The target was a DUF736 domain-containing protein from Pseudomonadota.

Target sequence: MSVIGMFTPTKEGGWSGTIRTLTIDAKLRFVPNDNRDSERAPAFKLYVGRSEIGAAWRERSGEKEYLSVRLDDPVLAAPLHAALFPTEGNREAHLVWRRWETT

Starting antibody Fv, numbered sequentially along each chain: VH: EVQLVQSGAEVKKPGASVKVSCKASGYTFTDYDMHWVRQAPGQGLEWIGYIRPRYNLATYRRKFQGRVTMTADTSTSTVYMELSSLRSEDTAVYYCARADHRHQDFDYWGQGTLVTVSS VL: DVQVTQSPSSLSASVGDRVTITCRSSQSVTDIFGKKFLSWYLHKPGKAPQLLIYEASKLESGVPDRFSGSGSGTDFTLTISSLQPEDFATYYCQQYTDDLWTFGQGTKVEIK

Co-folded model of the target and the binder:
Amino acid sequence: MSVIGMFTPTKEGGWSGTIRTLTIDAKLRFVPNDNRDSERAPAFKLYVGRSEIGAAWRERSGEKEYLSVRLDDPVLAAPLHAALFPTEGNREAHLVWRRWETT
Amino acid sequence: EVQLVQSGAEVKKPGASVKVSCKASGYTFTDYDMHWVRQAPGQGLEWIGYIRPRYNLATYRRKFQGRVTMTADTSTSTVYMELSSLRSEDTAVYYCARADHRHQDFDYWGQGTLVTVSS
Amino acid sequence: DVQVTQSPSSLSASVGDRVTITCRSSQSVTDIFGKKFLSWYLHKPGKAPQLLIYEASKLESGVPDRFSGSGSGTDFTLTISSLQPEDFATYYCQQYTDDLWTFGQGTKVEIK
């Protein structure tokens, strides 16, 4: 399990921060989605500059609330799936990624 | 209302190719991935691959790599699946199925397209 | 590749019976966030498959509550609490971890 980004809240109700991996280093914004047409629609759209590169959905695991995150870009062989976990008091959030477990 | 409408049944000889279309309506085409699943007579469901319509980029199950090509036309909200070098084992009903990015399950399916490969 | 195996391959039952179908995956389908990447489908001849259960236990909209799903790790169960005439069909589990979708071989539920 790896933290690949650190985020802080925005005044608009989203998140802003940096995603950093071996090949990715970008300022990423979670912008509230005003155009939700169903319960399946994302709560946030994700941007690098003016480019929409992903989306996020509200999730719950037990009592823990988090965002399920999907990032996609033409250079990715497959979409990147991650989770955004707010820390205590929602002052920060960590973007977390991990390969699937094998048993 | 979400609808996925597929092209009609096809009869092909071994060694030929088939191209099946799936026209989507009732939703934002580029917000959802499109999958292809087949069922041969007397067999279960078999996943083939999927396409990301926003980028016209596809991922295929290894078994089909090299024989299958998926494309998307955003101007017509249509995806295509082409299977080449057909064999009798490719006789099946082929379905397109929509998956959203959150659940990655198949909530809407096309009506199916029967492809028959016979000599 | 993650493999999924259903049991039984077929069963006979009467209207009103409790029916249980199991699905076993070759590796865990639960991510570190607790999300379970396993779904159940119903398929009748001449019709498209229908989603019943997603994320192992969540009921899809419009699906009767006699259907329920449970399980964790590698072992999952679909239960029909009181079988109805329209429930005679083939049922498939499906895993979708690591950008790979795999169906079980199916379980045919037939009238006794």
């Amino acid at each position: 399990m790896s933290v690949i980004g650190m985020f802080t809240p925005t005044k608009e109700g989203g998140w802003s921060g940096t995603i950093r991996t071996l090949t990715i280093d970008a300022k990423l914004r979670f912008v509230p989605n005003d155009n939700r047409d169903s319960e399946r629609a994302p709560a946030f759209k994700l941007y690098v500059g003016r480019s929409e590169i992903g989306a996020a959905w509200r999730e719950r695991s037990g009592e823990k609330e988090y965002l399920s995150v999907r990032l996609d870009d033409p250079v990715l062989a497959a979409p990147l799936h991650a989770a955004l976990f707010p820390t205590e008091g929602n002052r920060e959030a960590h973007l977390v990624w991990r390969r699937w477990e094998t048993t | 209302e979400v609808q996925l409408v597929q092209s009609g049944a096809e009869v092909k000889k071994p060694g030929a190719s088939v191209k099946v279309s799936c026209k989507a309506s009732g939703y934002t085409f580029t917000d959802y991935d499109m999958h292809w699943v087949r069922q041969a007579p007397g067999q279960g469901l078999e996943w083939i691959g999927y396409i990301r319509p926003r980028y016209n980029l596809a991922t295929y199950r290894r078994k089909f790599q090299g024989r299958v090509t998926m494309t998307a036309d955003t101007s017509t909200s249509t995806v295509y699946m082409e299977l080449s070098s057909l064999r009798s084992e490719d006789t099946a009903v082929y379905y397109c199925a929509r998956a959203d990015h959150r659940h990655q399950d198949f909530d809407y399916w096309g009506q199916g397209t029967l492809v028959t490969v016979s000599s | 590749d993650v493999q999924v195996t259903q049991s039984p391959s077929s069963l006979s039952a009467s209207v009103g019976d409790r029916v249980t179908i199991t699905c076993r995956s070759s590796q865990s389908v639960t991510d570190i966030f607790g999300k379970k990447f396993l779904s159940w489908y119903l398929h009748k001849p001449g019709k498209a498959p229908q989603l019943l259960i997603y994320e192992a236990s969540k009921l899809e909209s419009g699906v009767p509550d006699r259907f329920s799903g449970s399980g964790s790790g590698t072992d999952f169960t679909l239960t029909i609490s009181s079988l109805q005439p329209e429930d005679f069909a083939t049922y498939y589990c499906q895993q979708y971890t690591d950008d790979l979708w795999t169906f079980g071989q199916g379980t045919k539920v037939e009238i006794k």

All structures and binding outcomes described here were computational predictions, not measurements.

The first trial changed heavy Arg52 to Tyr, and the calculation strongly disfavored it. From CDR-H2, the arginine had formed a salt bridge with target Asp72, rested against Pro79 and hydrogen-bonded to the backbone of Leu76. The variant could not be placed reliably, plausibly because tyrosine cannot supply that combination of positive charge and hydrogen-bond donors. The starting design remained the incumbent.

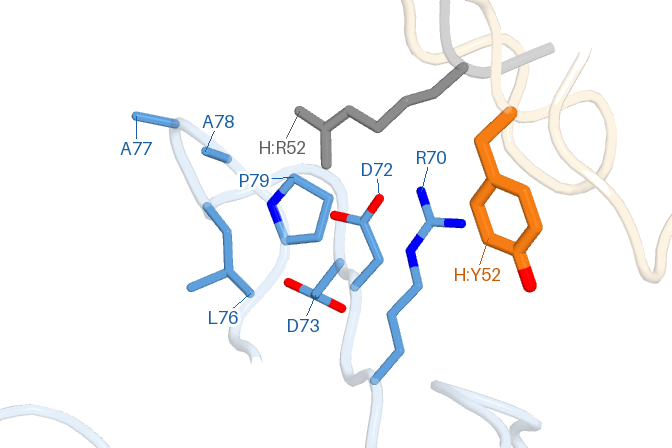
Heavy Arg52 to Tyr beside target Asp72, Leu76 and Pro79, with the old side chain gray, the new one orange and target residues blue. Here and below, any dashes link polar atoms that lie close in one sampled model; some don't hold up in repeat predictions, and the text doesn't count them.

Trial 2 combined heavy Arg52 to His, light Asp31 to Gly and light Phe33 to Leu, and was strongly disfavored. In CDR-L1, Asp31 had lain against target Trp100, and Phe33 among target Tyr66, Ala83, Phe85 and Val96. Smaller side chains probably weakened the packing, but no dependable pose emerged, and their effect could not be separated from losing the arginine.

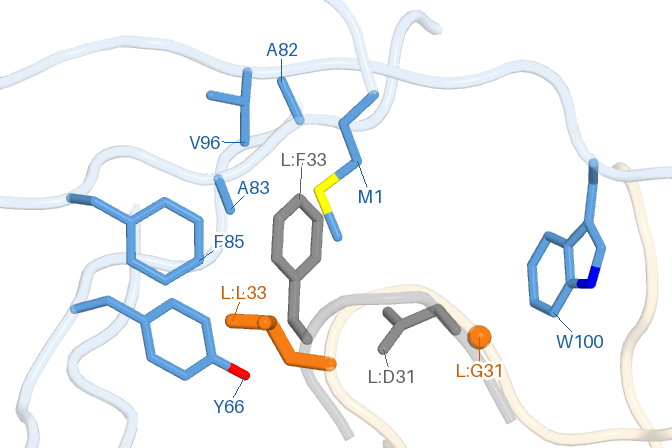
Light Phe33 to Leu and Asp31 to Gly, with target Tyr66, Phe85, Val96 and Trp100.

Heavy Asp100 to Tyr, heavy Asp105 to Glu and light Phe37 to Gly came together in trial 3, which was heavily disfavored. Both CDR-H3 aspartates had paired with target Arg40, while the CDR-L1 phenylalanine had contacted target Trp100. The complex became uncertain. Removing a charge, lengthening an acid or deleting a ring could each have contributed.

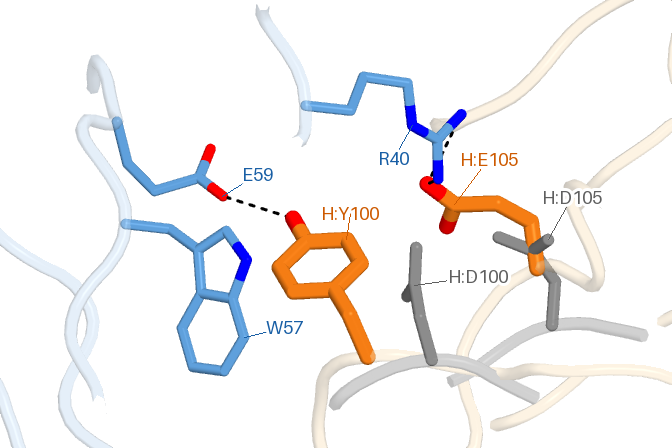
Heavy Asp100 to Tyr and Asp105 to Glu, with target Arg40, Trp57 and Glu59.

In trial 4, heavy Asp105 to Trp was strongly disfavored. A small residue paired with target Arg40 gave way to a bulky indole, and the antibody had no convincing placement. Crowding around CDR-H3 was one possible cause.

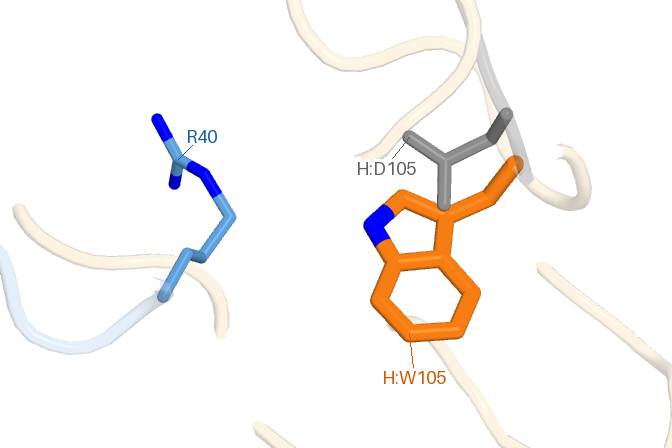
Heavy Asp105 to Trp beside target Arg40.

Trial 5, heavy Arg52 to Trp, was disfavored. The indole packed against target Gly54, Arg70 and Asp72, without the arginine's salt bridge or backbone hydrogen bond. The pose shifted: heavy Asp31 reached target Pro42, and heavy Tyr32 engaged target Ser38 and Arg40, while heavy Tyr55 lost its hold on target Asp72 and Asp73. The new contacts apparently did not repay those given up.

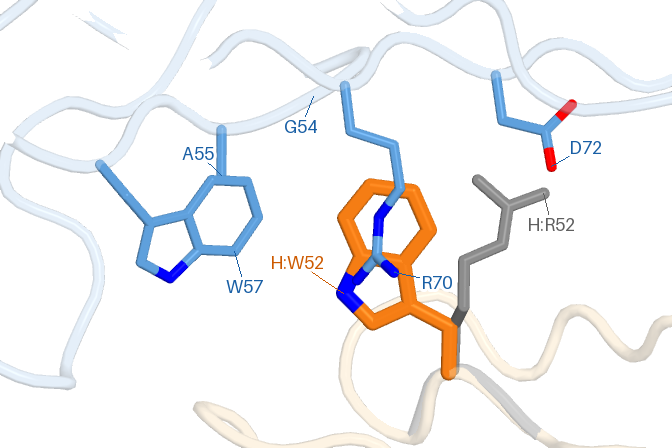
Heavy Arg52 to Trp near target Gly54, Arg70 and Asp72, with the old binder laid onto the new pose.

Trial 6 introduced heavy Tyr55 to Met, heavy Leu57 to Tyr and light Phe33 to Glu, a set disfavored by a wide margin. The two CDR-H2 residues had covered the target stretch from Asp72 to Pro74, and light Phe33 had occupied a largely hydrophobic patch. Burying a carboxylate there would be costly, although three mutations and an unresolved pose left the cause open.

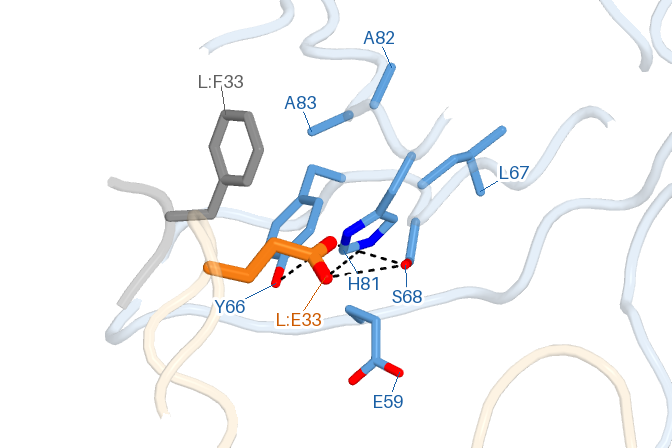
Light Phe33 to Glu, with target Tyr66, Ser68, His81 and Ala83.

Heavy Arg52 to Leu, heavy His103 to Trp and light Phe37 to Trp made up trial 7, and the calculation strongly disfavored them. Leucine could not reproduce the salt bridge to target Asp72. Heavy His103 had made no persistent contact, and light Phe37 had touched target Trp100. With no trustworthy pose, it was unclear whether either new indole fitted.

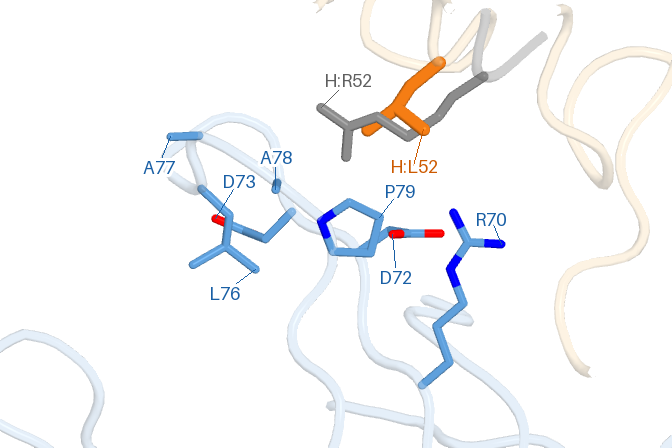
Heavy Arg52 to Leu beside target Asp72, Leu76 and Pro79.

Trial 8 changed only light Phe33 to Arg and was strongly disfavored. The phenylalanine had joined a backbone hydrogen bond to target Ser61 with ring packing against target Tyr66, Ala83, Phe85 and Val96. The variant found no secure binding mode, suggesting that this nonpolar patch accommodated a charged group poorly.

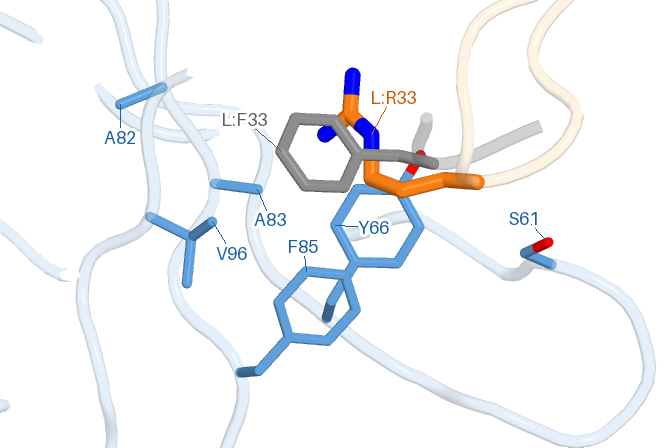
Light Phe33 to Arg among target Tyr66, Ala83, Phe85 and Val96, with the variant laid onto the earlier pose.

Heavy Asp105 to Gln, in trial 9, was heavily disfavored. A longer, neutral amide replaced the carboxylate that had paired with target Arg40. The resulting complex was too uncertain to show what had gone amiss, though the extra length may have fitted badly.

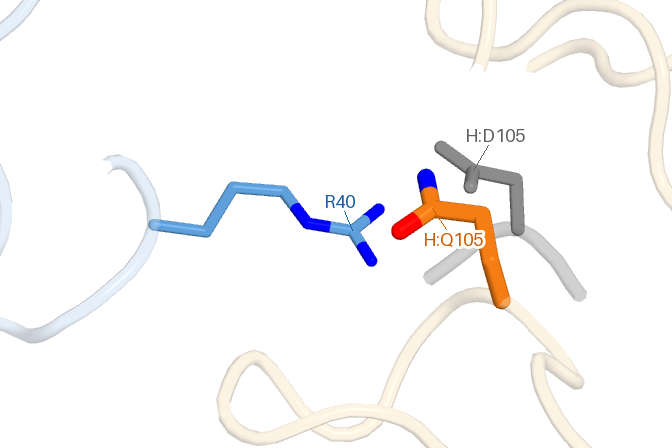
Heavy Asp105 to Gln beside target Arg40.

In trial 10, heavy Arg54 to Glu was strongly disfavored, leaving the starting design in place. This CDR-H2 arginine had made no lasting target contact, so no broken interaction explained the loss of a reliable pose. The charge reversal may have introduced repulsion from nearby target Glu52.

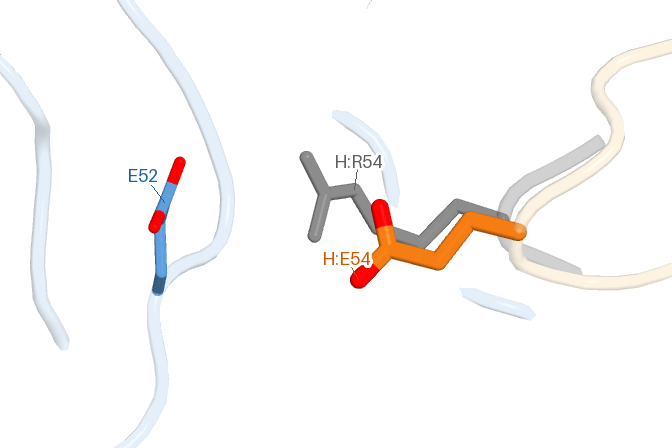
Heavy Arg54 to Glu near target Glu52, with the variant laid onto the earlier pose.

Trial 11, heavy Asp105 to Ser, was favored by the calculation and became the incumbent. Serine gave up the salt bridge to target Arg40 and made no consistent contact of its own. Elsewhere, light Lys35 packed against target Glu59 and light Asp99 against target Ala78, although heavy Asp31 approached the like charge of target Glu52. The bridge was evidently dispensable. Set beside tryptophan and glutamine, serine suggested that small size mattered more here than charge.

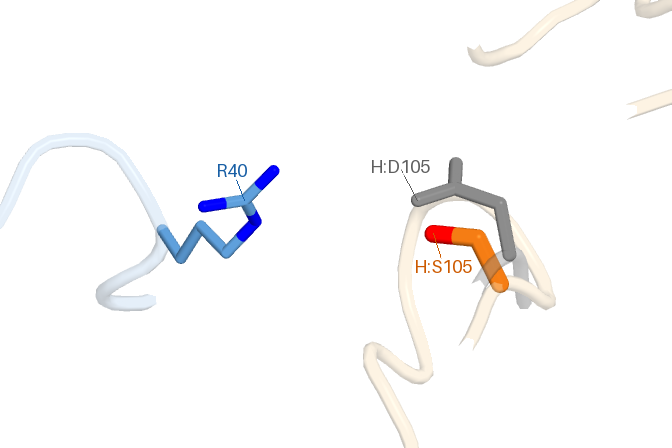
Heavy Asp105 to Ser beside target Arg40.

With heavy Ser105 carried forward, trial 12 changed heavy Arg52 to Val and was strongly disfavored. Valine only grazed target Arg70, replacing none of the arginine's contacts, and heavy Tyr55 lost its packing and hydrogen bond at target Asp72. Heavy Asp31 and Tyr32 gained contacts along target Arg40 to Pro42, which seemed poor compensation.

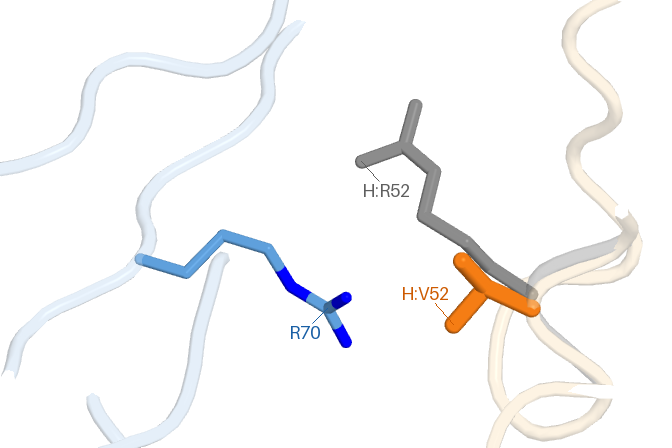
Heavy Arg52 to Val near target Arg70, with the old binder laid onto the new pose.

Trial 13 repeated heavy Arg52 to Trp on the new incumbent, and it was again disfavored. The indole once more lay against target Gly54, Arg70 and Asp72. Heavy Thr28 and Tyr32 gained hydrogen bonds to target Asp37, but heavy Tyr55 let go of target Asp72. Broad packing may explain why tryptophan cost less than valine while still falling short of arginine.

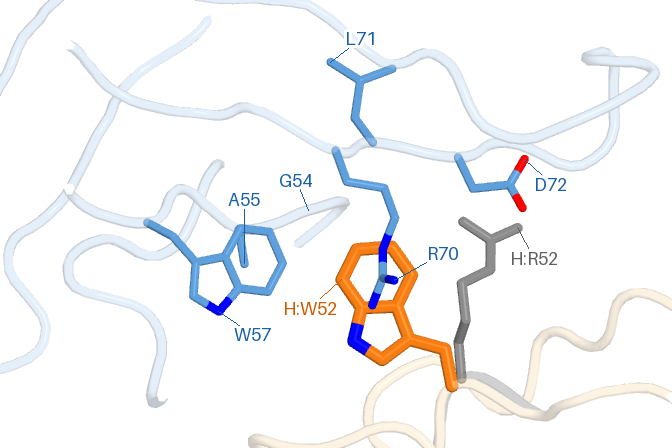
Heavy Arg52 to Trp near target Gly54, Arg70 and Asp72, with the old binder superposed on the new pose.

Heavy Arg52 to Tyr, heavy Leu57 to Ala and light Glu60 to Trp were combined in trial 14 and disfavored by a large margin. The original residues had contacted target Asp72, Pro74 and Arg40, respectively, two through salt bridges. No credible pose remained. The tyrosine mutation had already been costly alone, so little could be concluded about the other two.

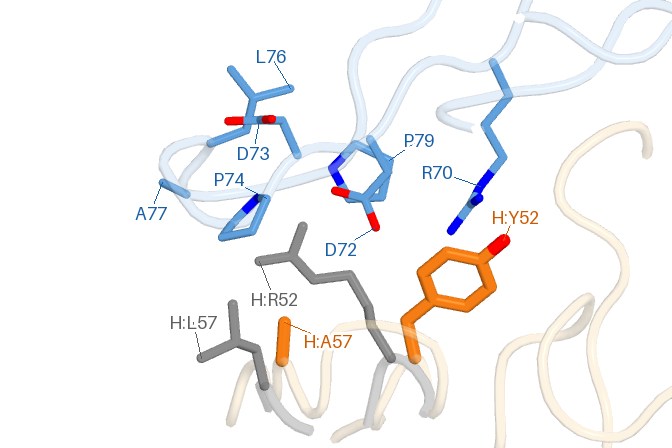
Heavy Arg52 to Tyr and Leu57 to Ala near target Asp72, Pro74 and Pro79, with the variant laid onto the earlier pose.

Trial 15 brought together heavy Arg54 to Lys, heavy Leu57 to Lys and heavy Gln104 to Leu. The calculation favored the set, and all three were carried forward. Heavy Arg54 had by then acquired a salt bridge to target Glu52, whereas the lysine hydrogen-bonded to that residue's backbone. Heavy Lys57 exchanged packing on target Pro74 for hydrogen bonds to the backbones of Pro74 and Leu76, a natural role for an amine beside loop carbonyls. Heavy Leu104, like the glutamine, merely brushed target His81.

Heavy Arg52 also gained packing against target Ala78, and heavy His103 against target Glu39 and Arg40, while heavy Asp31 lost a salt bridge to target Lys45. The backbone hydrogen bonds offered a plausible reason for the gain, but none of these mutations was tested alone.

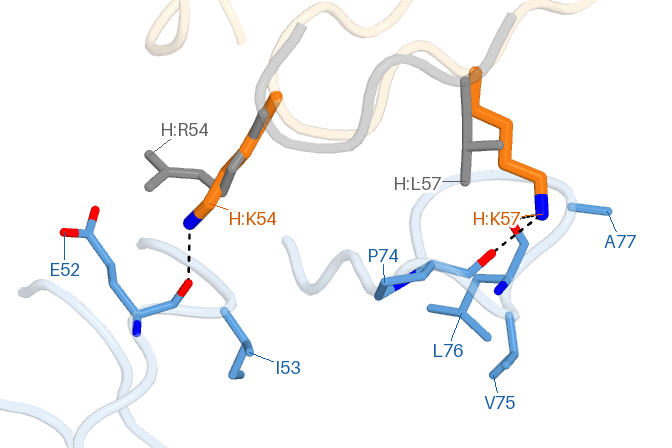
Heavy Leu57 to Lys and Arg54 to Lys, with target Glu52, Pro74 and Leu76.

Trial 16 changed heavy Tyr32 to Asp, heavy Lys57 to Trp and heavy Arg102 to Trp, and was strongly disfavored. The CDR-H1 tyrosine had only skimmed target Arg40, but the lysine had bonded to the target backbone. Heavy Arg102, in CDR-H3, had formed salt bridges with target Glu39 and Glu59, hydrogen-bonded to the target backbone at Glu39 and Arg58, and leaned on target Trp57. The pose became indeterminate, perhaps because the indoles could not sustain those polar networks, though the individual effects were not separated.

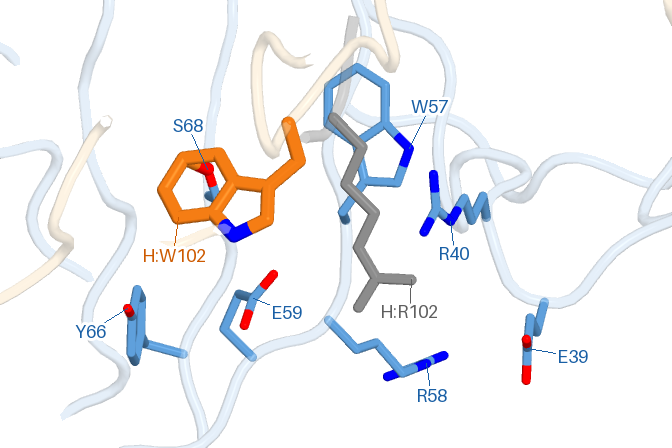
Heavy Arg102 to Trp, with target Glu39, Trp57, Arg58 and Glu59.

The best design was therefore that of trial 15, which the calculation strongly favored over the start. It carried heavy Arg54 to Lys, Leu57 to Lys, Gln104 to Leu and Asp105 to Ser, with the light chain unchanged.

Final sequence: VH: EVQLVQSGAEVKKPGASVKVSCKASGYTFTDYDMHWVRQAPGQGLEWIGYIRPKYNKATYRRKFQGRVTMTADTSTSTVYMELSSLRSEDTAVYYCARADHRHLSFDYWGQGTLVTVSS VL: DVQVTQSPSSLSASVGDRVTITCRSSQSVTDIFGKKFLSWYLHKPGKAPQLLIYEASKLESGVPDRFSGSGSGTDFTLTISSLQPEDFATYYCQQYTDDLWTFGQGTKVEIK

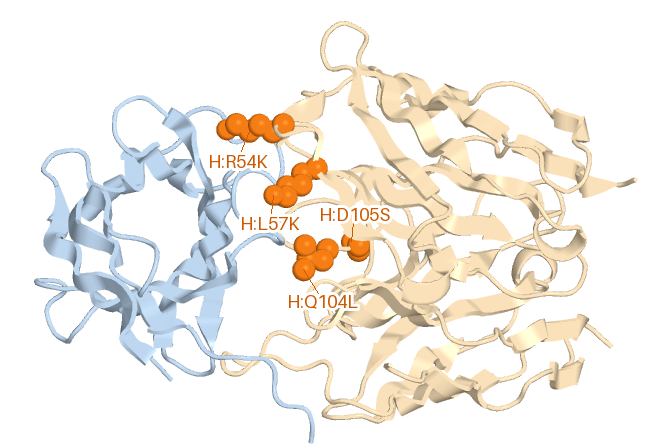
The whole final complex, with the target pale blue, the binder pale orange and the side chains that differ from the start as orange spheres.

Against this target, the predictions favored positively charged hydrogen-bond donors in CDR-H2. Heavy Arg52, joining target Asp72 to the neighboring loop backbone, was preferred to every replacement tried. Lysines at heavy 54 and 57 were supported as part of a combination. The predictions also favored keeping light Phe33 in the hydrophobic patch around target Tyr66 and Phe85, and placing a small serine at heavy 105.

Other contacts in the modelled interface were never tested singly. Heavy Arg102 met target Glu39 and Glu59, heavy Asp33 met target Arg70, and heavy Asp100, heavy Asp107 and light Glu60 paired with target Arg40. Heavy Tyr55 packed along target Asp72 to Pro74, while light Phe37 and CDR-L3 packed against target Trp100. The clearest changes to avoid, by these predictions, were neutral replacements at heavy 52, an acid at heavy 54, larger side chains at heavy 105 and a charge at light 33.